The target is a major intrinsic protein from a viral metagenome, possibly a single domain of it. Its site is a largely hydrophobic surface formed mostly by helices.

Target sequence: MLPYIAEFLGSLLFFGTIAFSGNVVYVIASFAVVQGLIGKISGGHINPAVSLWAWGSGKIPTATLGMYVAAQVGAALTVVMLQSVA

The starting design is a 93-residue minibinder that lays two helices against this surface.

Starting sequence: SLELILKILLKAKKRVKRFIKAEKIVVKAMKKEVKEIKAEAEDDDEEKEQAEKLIKLADALEEFLDALEDAVEEKIEELEEELEEAIEEEENS

Predicted starting complex, target first:
């Protein structure tokens, strides 16, 4: 659903910017853009540690944690594969 | 040998290009799903706005992947030229 798609796409953009921009200002800007687009959709976690913290704090159920982490890890692995171009 | 090294590199880059194409298909499929959710939202303005934001994000990702594919294609063309030159040198020796 929309929150899980948001976590995948947001993570993909953020991690991709980290991997390919070489510029911390662009990384910070990409984080802000992602939060502006998906923050109210999914919470803008884009990080398994953030989702784990939210789950442990009672903010999200276990099923949401699993889906968020899968989306975030999938995005990270996608970026790893794409880095072979650089 | 130079010929063998170039063949290995060329094969690796062609796999990357296929992977980029597959990822573009995935992003397009997700964008289509979000568009269907938007169309079914009727009077839910919040869901429509959320879907519009995800479509913008998917569009940005498609542009990024297009640029990456172009860069990989340029490298493939370069490697193909180097391989052809290596083969010709071997044939002339």
């Amino acid at each position: 659903m929309l929150p899980y798609i948001a976590e995948f796409l947001g993570s993909l953009l953020f991690f991709g910017t980290i991997a390919f921009s070489g510029n911390v200002v662009y990384v910070i800007a990409s984080f802000a853009v992602v939060q502006g687009l998906i923050g109210k959709i999914s919470g803008g976690h884009i990080n398994p540690a953030v989702s784990l913290w939210a789950w442990g704090s009672g903010k999200i159920p276990t099923a949401t944690l699993g889906m968020y982490v899968a989306a975030q890890v999938g995005a990270a692995l996608t970026v790893v594969m794409l880095q072979s171009v650089a | 040998s130079l010929e063998l090294i170039l063949k290995i590199l060329l094969k690796a880059k062609k796999r990357v290009k296929r992977f980029i194409k597959a990822e573009k298909i995935v992003v397009k499929a997700m964008k289509k799903e979000v568009k269907e959710i938007k169309a079914e939202a009727e009077d839910d303005d919040e869901e429509k706005e959320q879907a519009e934001k995800l479509i913008k994000l998917a569009d940005a990702l498609e542009e990024f992947l297009d640029a990456l594919e172009d860069a990989v294609e340029e490298k493939i063309e370069e490697l193909e030229e180097e391989l052809e030159e290596a083969i010709e040198e071997e044939e002339n020796s």

All structures and binding effects described here are computed, not measured. Each step replaces binder residues in the parent sequence, meaning the best design up to that point.

The first step changes Leu57 to Ser, Leu65 to Glu, Leu68 to Phe and Val72 to Tyr, all in helix 2. Leu57 rests on target Leu9, Leu13 and Leu37, and Leu68 on target Phe20 and Leu82; Leu65 grazes Leu82, while Val72 has no lasting contact. Our model estimates that these replacements greatly diminish binding. No reliable pose emerges. Polar groups facing hydrophobic partners may be responsible, although the individual effects cannot be separated.

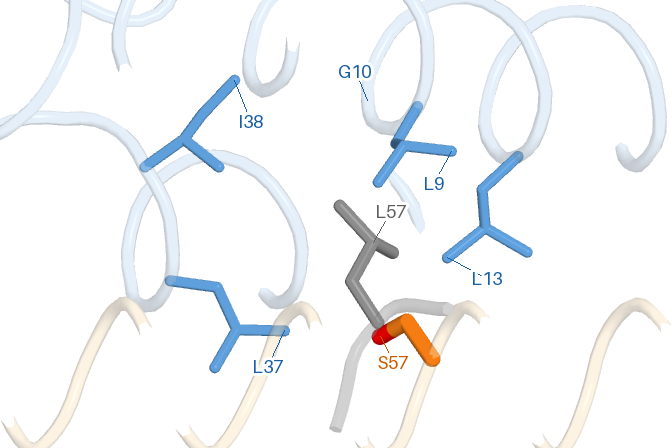
Leu57 to Ser, overlaid on the parent's pose, with the old side chain gray, the new one orange and target Leu9, Leu13 and Leu37 blue. Here and below, any dashes link polar atoms that lie close in one sampled model; the text goes by what most predictions agree on, which may be fewer bonds.

Next comes Leu65 to Arg alone, at the light contact with target Leu82. Upon this replacement, the complex is predicted to form less readily. The binder's placement becomes uncertain, and a charged group plausibly suits this nonpolar neighbor poorly.

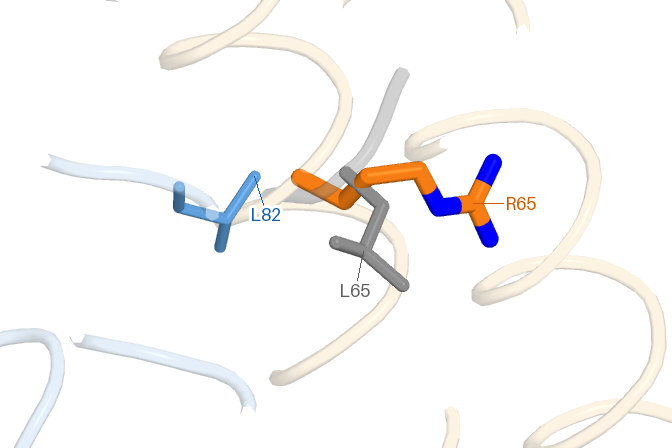
Leu65 to Arg beside target Leu82.

Leu68 to Phe is then tested singly, where leucine meets target Phe20 and Leu82. With phenylalanine, the binder is expected to hold the target less firmly. No dependable contacts can be assigned, but the rigid ring may fit less easily than leucine.

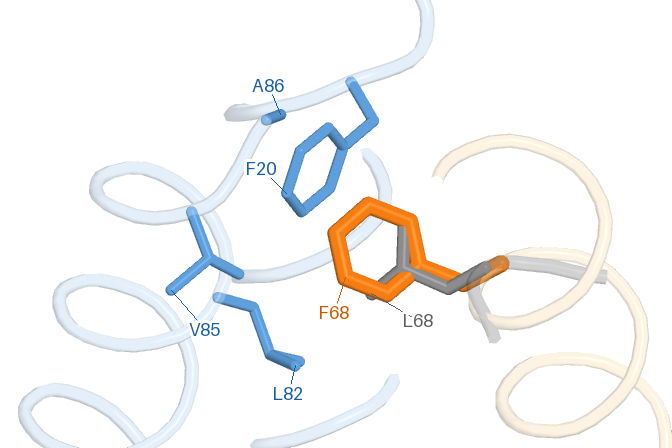
Leu68 to Phe near target Phe20, Leu82 and Val85.

Val34 to Ile in helix 1 is paired with Leu54 to Ile in helix 2. Val34 contacts target Leu2 and Ile5, and Leu54 contacts target Leu2, Ala6 and Ile41. Predicted binding is down against the parent sequence. The pose is unresolved; since both replacements remain hydrophobic, side-chain shape probably matters at one or both positions.

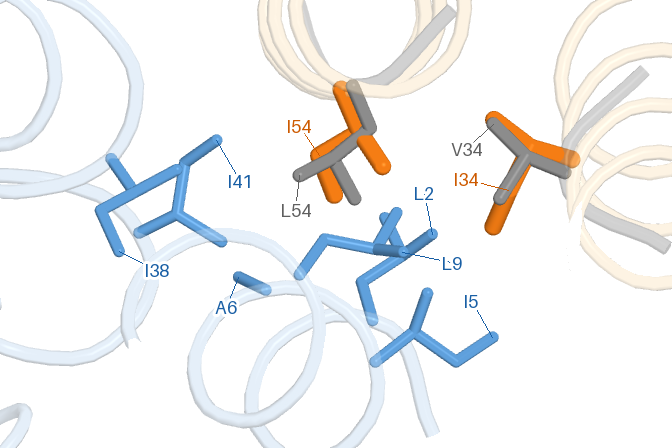
Leu54 to Ile and Val34 to Ile among target Leu2, Ile5, Ala6 and Ile41.

Glu23 to Val alters a helix 1 residue lying against target Thr78. Our model estimates that this boosts binding, and Val23 is carried forward. Valine keeps the Thr78 contact, although binder Leu68 loses touch with target Phe20. It may cover the threonine without the cost of stripping water from a carboxylate.

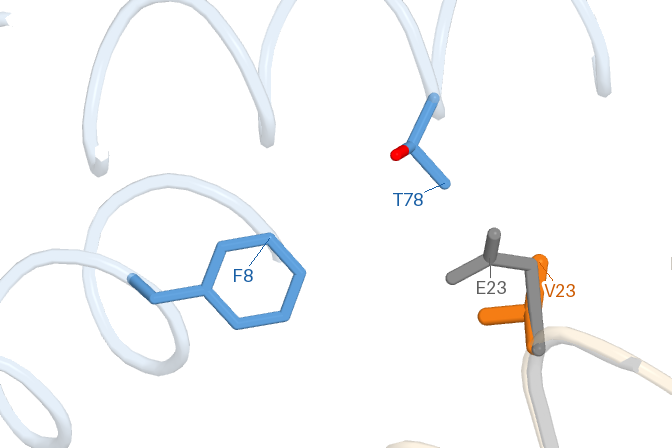
Glu23 to Val near target Phe8 and Thr78.

Lys53 to Gln follows in helix 2, where the parent's lysine leans on target Leu37 and hydrogen-bonds to the backbone of target Gly36. Upon this replacement, the modelled complex forms less readily. Glutamine keeps the packing but lacks the hydrogen bond, a likely source of the loss.

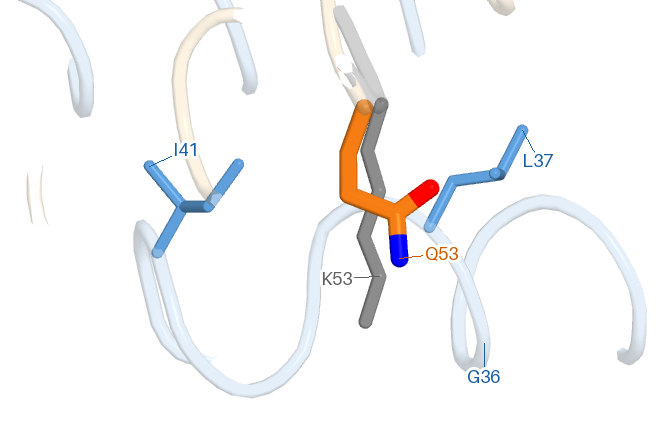
Lys53 to Gln near target Gly36, Leu37 and Ile41.

The next step combines Ile20 to Val and Glu33 to Gln in helix 1 with Leu57 to Ala and Leu65 to Ala. Ile20 brushes target Leu82 and Val85, and Glu33 target Met1 and Ile5. Leu57 covers target Leu9, Leu13 and Leu37, while Leu65 now sits against Leu82. With these replacements, the binder is predicted to hold the target far less firmly. It adopts no clear pose, perhaps because the alanines remove much of the hydrophobic surface of helix 2.

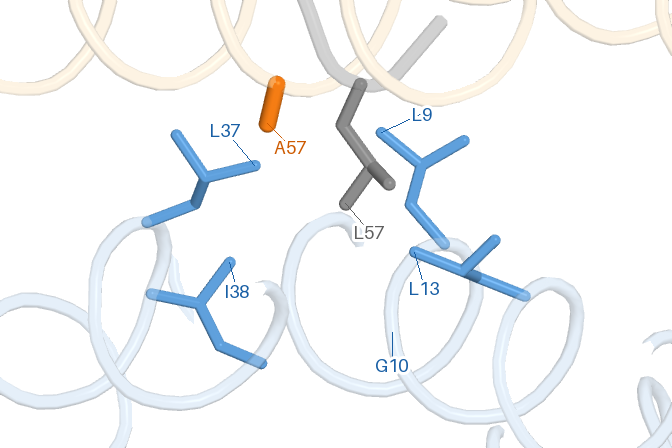
Leu57 to Ala facing target Leu9, Leu13 and Leu37.

Ala58 to Val enlarges a helix 2 residue that only just reaches target Leu9. Computed binding falls below that of the parent sequence. Valine packs against Leu9, but binder Met30 loses target Ile5, suggesting that added bulk here disturbs neighboring packing.

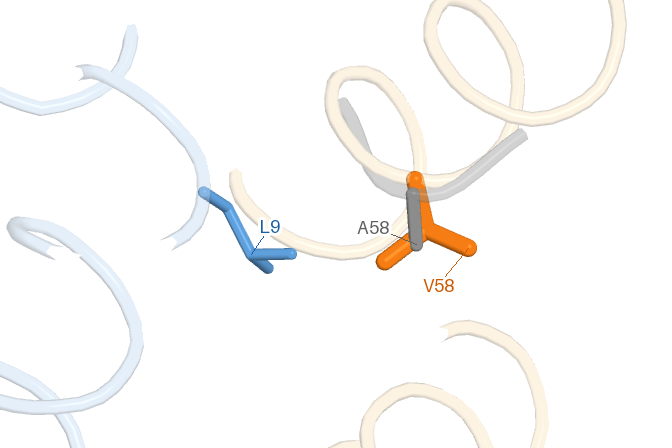
Ala58 to Val beside target Leu9.

Leu65 to Gln places a neutral amide where leucine contacts target Leu82. Our model estimates that this diminishes binding. No trustworthy pose results. Taken with the arginine variant, this suggests that polarity, even without charge, is unwelcome here.

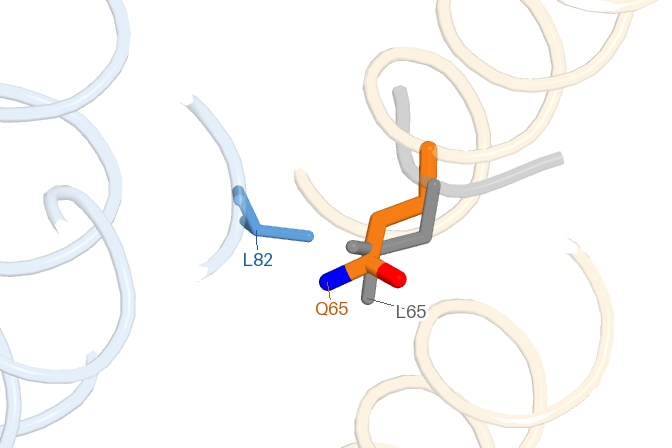
Leu65 to Gln beside target Leu82.

Ala12 to Asn and Lys53 to Asn are made together. Ala12, in helix 1, has no stable target contact, whereas Lys53 engages target Gly36 and Leu37. Upon these replacements, the complex is predicted to form more readily, and both are kept. Asn53 packs against Leu37 and hydrogen-bonds to its backbone, Asn12 remains unengaged, and binder Lys13 loses a backbone hydrogen bond to target Ala86. The shorter amide may find a geometry that glutamine misses, although Asn53 is not tested alone.

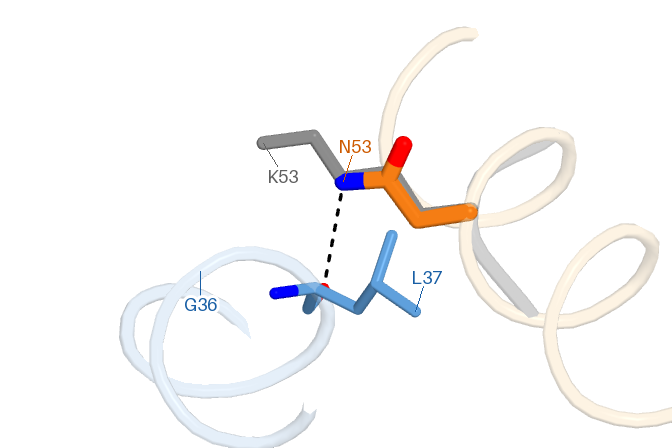
Lys53 to Asn near target Gly36 and Leu37.

Leu61 to Asp introduces an acidic group into helix 2, where leucine lies on target Leu9, Leu12 and Leu13. With aspartate, the binder is predicted to hold the target far more firmly, and Asp61 joins the parent sequence. It preserves those contacts and hydrogen-bonds to the Leu13 backbone. Binder Val27, Lys56 and Leu57 also gain contacts with target Leu9, Leu37 and Gly10, respectively. A carboxylate among leucines is normally costly, but the short side chain and its hydrogen bond may let the helices seat more closely.

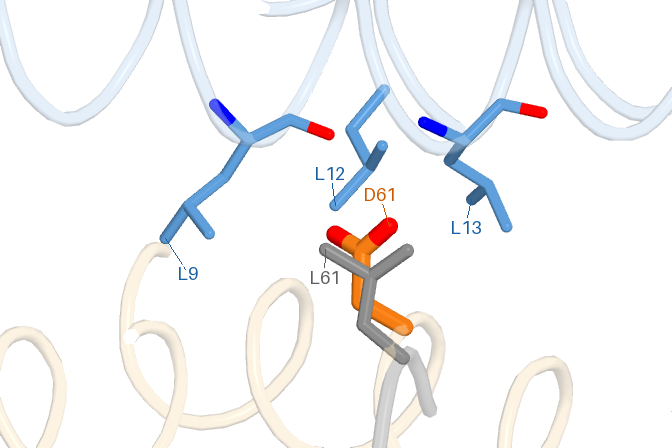
Leu61 to Asp among target Leu9, Leu12 and Leu13.

The following step makes Met30 to Phe, Leu54 to Val, Ala60 to Arg and Asp61 to Leu. Met30, in helix 1, contacts target Ile5, Phe8 and Leu9, and Leu54 spans target Leu2, Ala6 and Ile41. Ala60 grazes target Leu13, to which Asp61 is hydrogen-bonded. Predicted binding is sharply down against the parent sequence. The hydrogen bond disappears, Val54 retains only Leu2, and binder Phe30 and Val27 miss Leu9. Undoing Asp61 probably contributes, perhaps compounded by thinner packing.

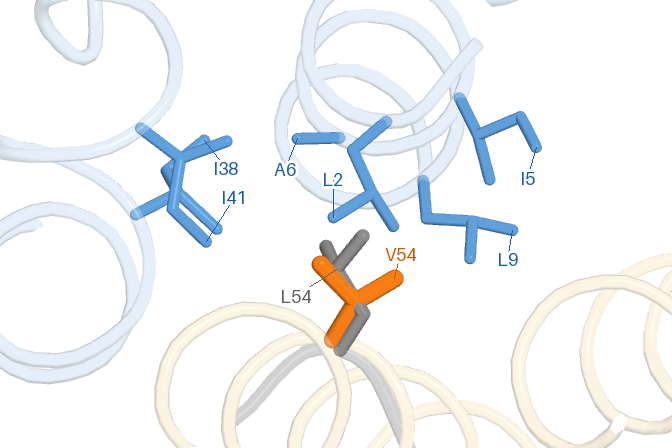
Leu54 to Val near target Leu2, Ala6 and Ile41.

Phe19 to Arg exchanges a helix 1 ring that rests on target Thr78, Met81 and Leu82. Our model estimates that this boosts binding, so Arg19 is retained. Of those partners it keeps only Met81, adding a hydrogen bond to its backbone. Binder Val23 gains target Leu82, and binder Phe64 gains target Leu13 as Leu57 loses it. Arginine may suit the end of this target helix, where backbone carbonyls tend to be accessible.

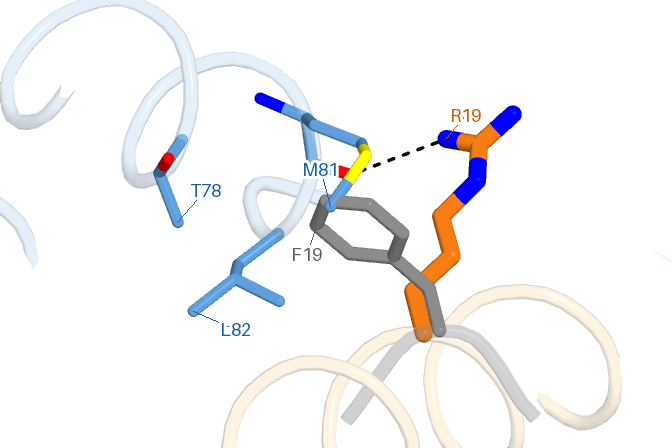
Phe19 to Arg near target Thr78, Met81 and Leu82.

Val16 to Leu, Met30 to Leu, Leu65 to Phe and Val72 to Thr come next. Val16, in helix 1, now touches target Ser84, and Met30 covers target Ile5, Phe8 and Leu9. Leu65 skims target Leu82, and Val72 has no steady partner. Upon these replacements, the complex is expected to form more readily, and all are carried forward. Leu16 reaches target Leu82, Val85 and Ala86, Phe65 bridges target Leu12 and Leu82, Leu30 keeps methionine's partners, and Thr72 stays unengaged. Binder Arg15 and Arg19 gain Val85, Arg19 hydrogen-bonds to Ser84, and Asp61 loses Leu12. Fuller coverage of the target's C-terminal end may explain the gain, but no single replacement can be credited.

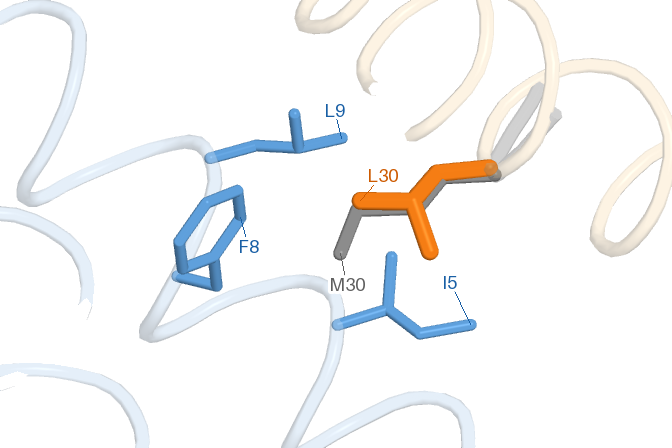
Met30 to Leu facing target Ile5, Phe8 and Leu9.

Ile20 to Asn changes a residue in only marginal contact with target Leu82. With asparagine, the modelled binder holds the target far less firmly. The marginal contact persists, while binder Asp61 loses target Leu9. These small changes do not explain so large an effect; isoleucine may support the binder's own helix packing.

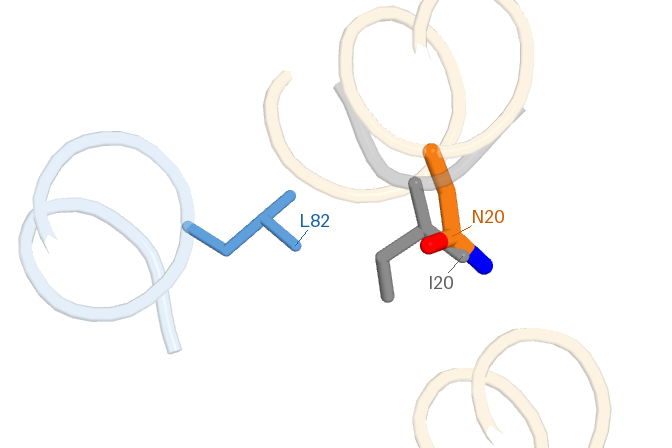
Ile20 to Asn beside target Leu82.

Glu33 to Ala trims a side chain that brushes target Met1 and Ile5. Predicted binding is roughly level with the parent sequence, which remains unchanged. Alanine makes no persistent contact, suggesting that this peripheral position contributes little.

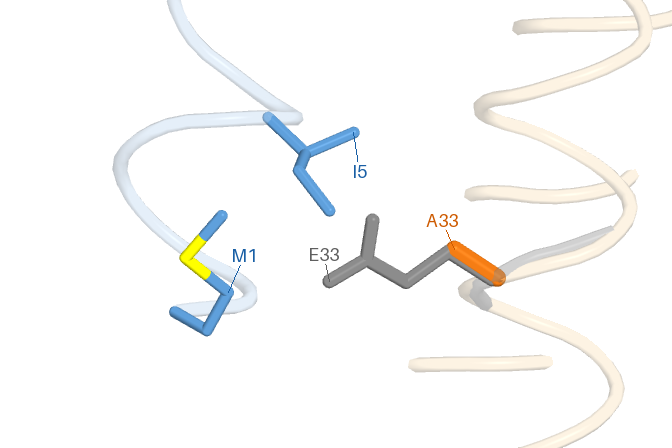
Glu33 to Ala near target Met1 and Ile5.

Asp61 to Tyr is combined with Phe65 to Trp. Asp61 contacts target Leu9 and Leu13, bonding to the latter's backbone, and Phe65 contacts target Leu12 and Leu82. Our model estimates that the pair greatly diminishes binding. The binder cannot be placed reliably. Two larger side chains a helical turn apart probably crowd the interface, besides removing the aspartate's hydrogen bond.

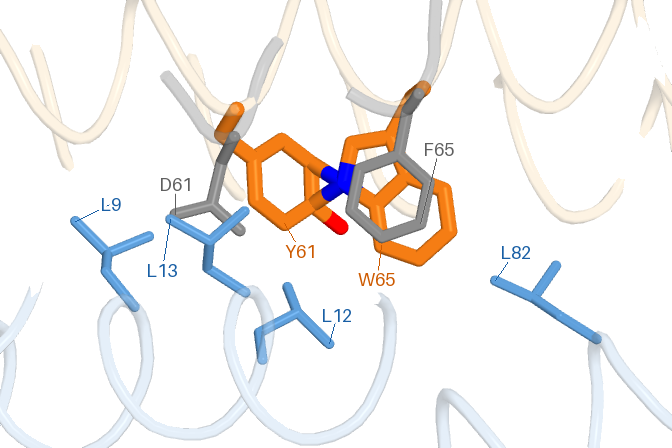
Asp61 to Tyr and Phe65 to Trp among target Leu9, Leu12, Leu13 and Leu82.

Another step makes Glu33 to Asp, Ile37 to Val, Ala58 to Asp and Phe64 to Tyr. Glu33 lightly touches target Met1 and Ile5, and Ala58 target Leu9. Ile37 lies on target Met1 and Leu2, and Phe64 on target Leu13, Gly16 and Thr17. Upon these replacements, the complex is predicted to form less readily. Tyr64 adds a hydrogen bond to the Gly16 backbone, but Asp33 disengages, Val37 loses Met1, Asp58 presses on Leu9, and binder Asn53 loses its bond to target Leu37. These losses and the extra bulk at position 58 may outweigh the new bond.

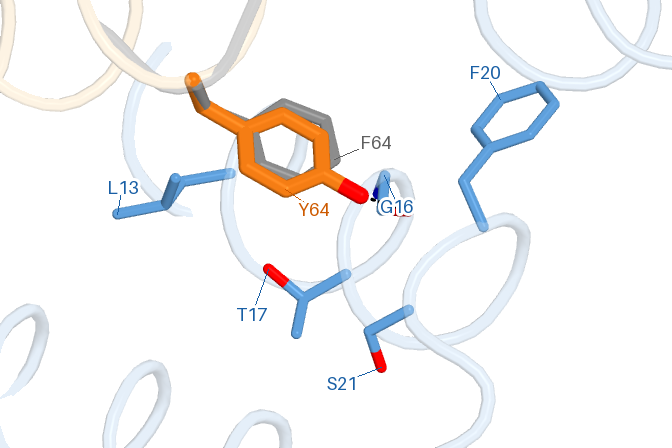
Phe64 to Tyr near target Leu13, Gly16, Thr17 and Phe20.

Glu47 to Met, Ala51 to Asp, Leu54 to Val and Ala60 to Gln are introduced along helix 2. Glu47 and Ala51 graze target Leu2, Ala60 grazes target Leu13, and Leu54 fits among target Leu2, Ile5, Ala6 and Ile41. With these replacements, the binder is expected to hold the target far less firmly. Val54 again retains only Leu2, Met47 has no steady partner, and Asp51 and Gln60 make only glancing contacts. Binder Leu57 regains Leu13, but Leu16 loses target Leu82 and Ala86, and Val23 loses target Thr78. Underfilling at position 54 is a plausible cause, though not an isolated one.

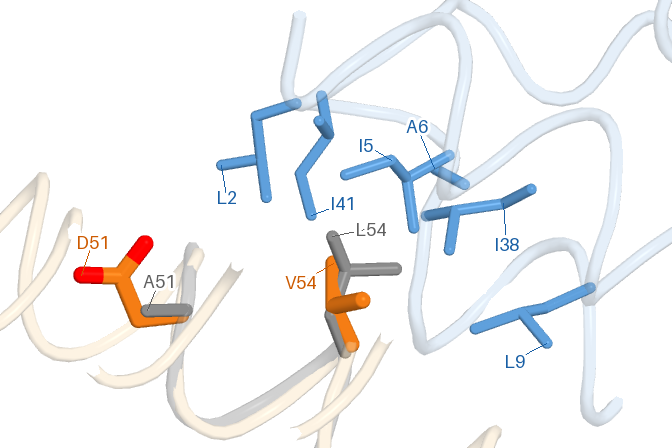
Leu54 to Val and Ala51 to Asp near target Leu2, Ile5, Ala6 and Ile41.

The best design carries Asn12, Leu16, Arg19, Val23, Leu30, Asn53, Asp61, Phe65 and Thr72. It is predicted to bind far better than the starting design, with a confidently modelled interface.

Final sequence: SLELILKILLKNKKRLKRRIKAVKIVVKALKKEVKEIKAEAEDDDEEKEQAENLIKLADADEEFFDALEDATEEKIEELEEELEEAIEEEENS

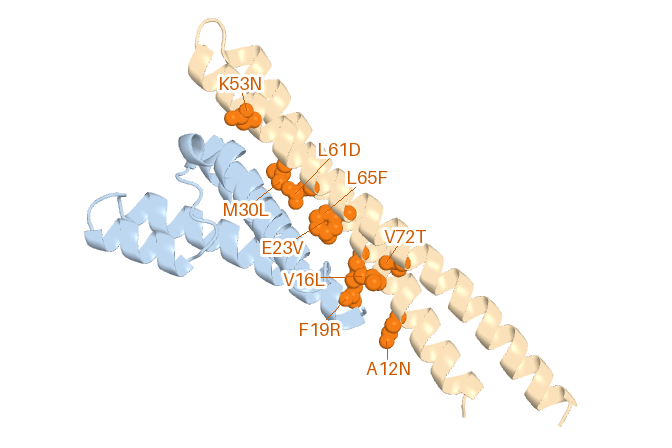
The final complex, with the target pale blue, the binder pale orange and side chains that differ from the start as orange spheres.

Against this target, the predictions favor a broad hydrophobic face with a few well-placed hydrogen bonds to the target backbone. On binder helix 1, aliphatic Leu16 and Val23 cover the region around target Leu82, while Val27, Leu30, Val34 and Ile37 follow the target's N-terminal helix. On helix 2, leucines are favored at 54, 57 and 68, with phenylalanines at 64 and 65. The preferred polar residues are Arg19, Asn53 and Asp61, which bond to the backbones of target Met81, Leu37 and Leu13, respectively. Asp61 gives the largest predicted gain, and Val23 and Arg19 are also supported by single replacements.

The predictions disfavor polar residues at binder position 65, asparagine at 20, glutamine at 53, added bulk at 58 and phenylalanine at 68. Combined replacements argue, less directly, against shortening Leu54 or Leu57 and against placing larger aromatics at 61 and 65 together.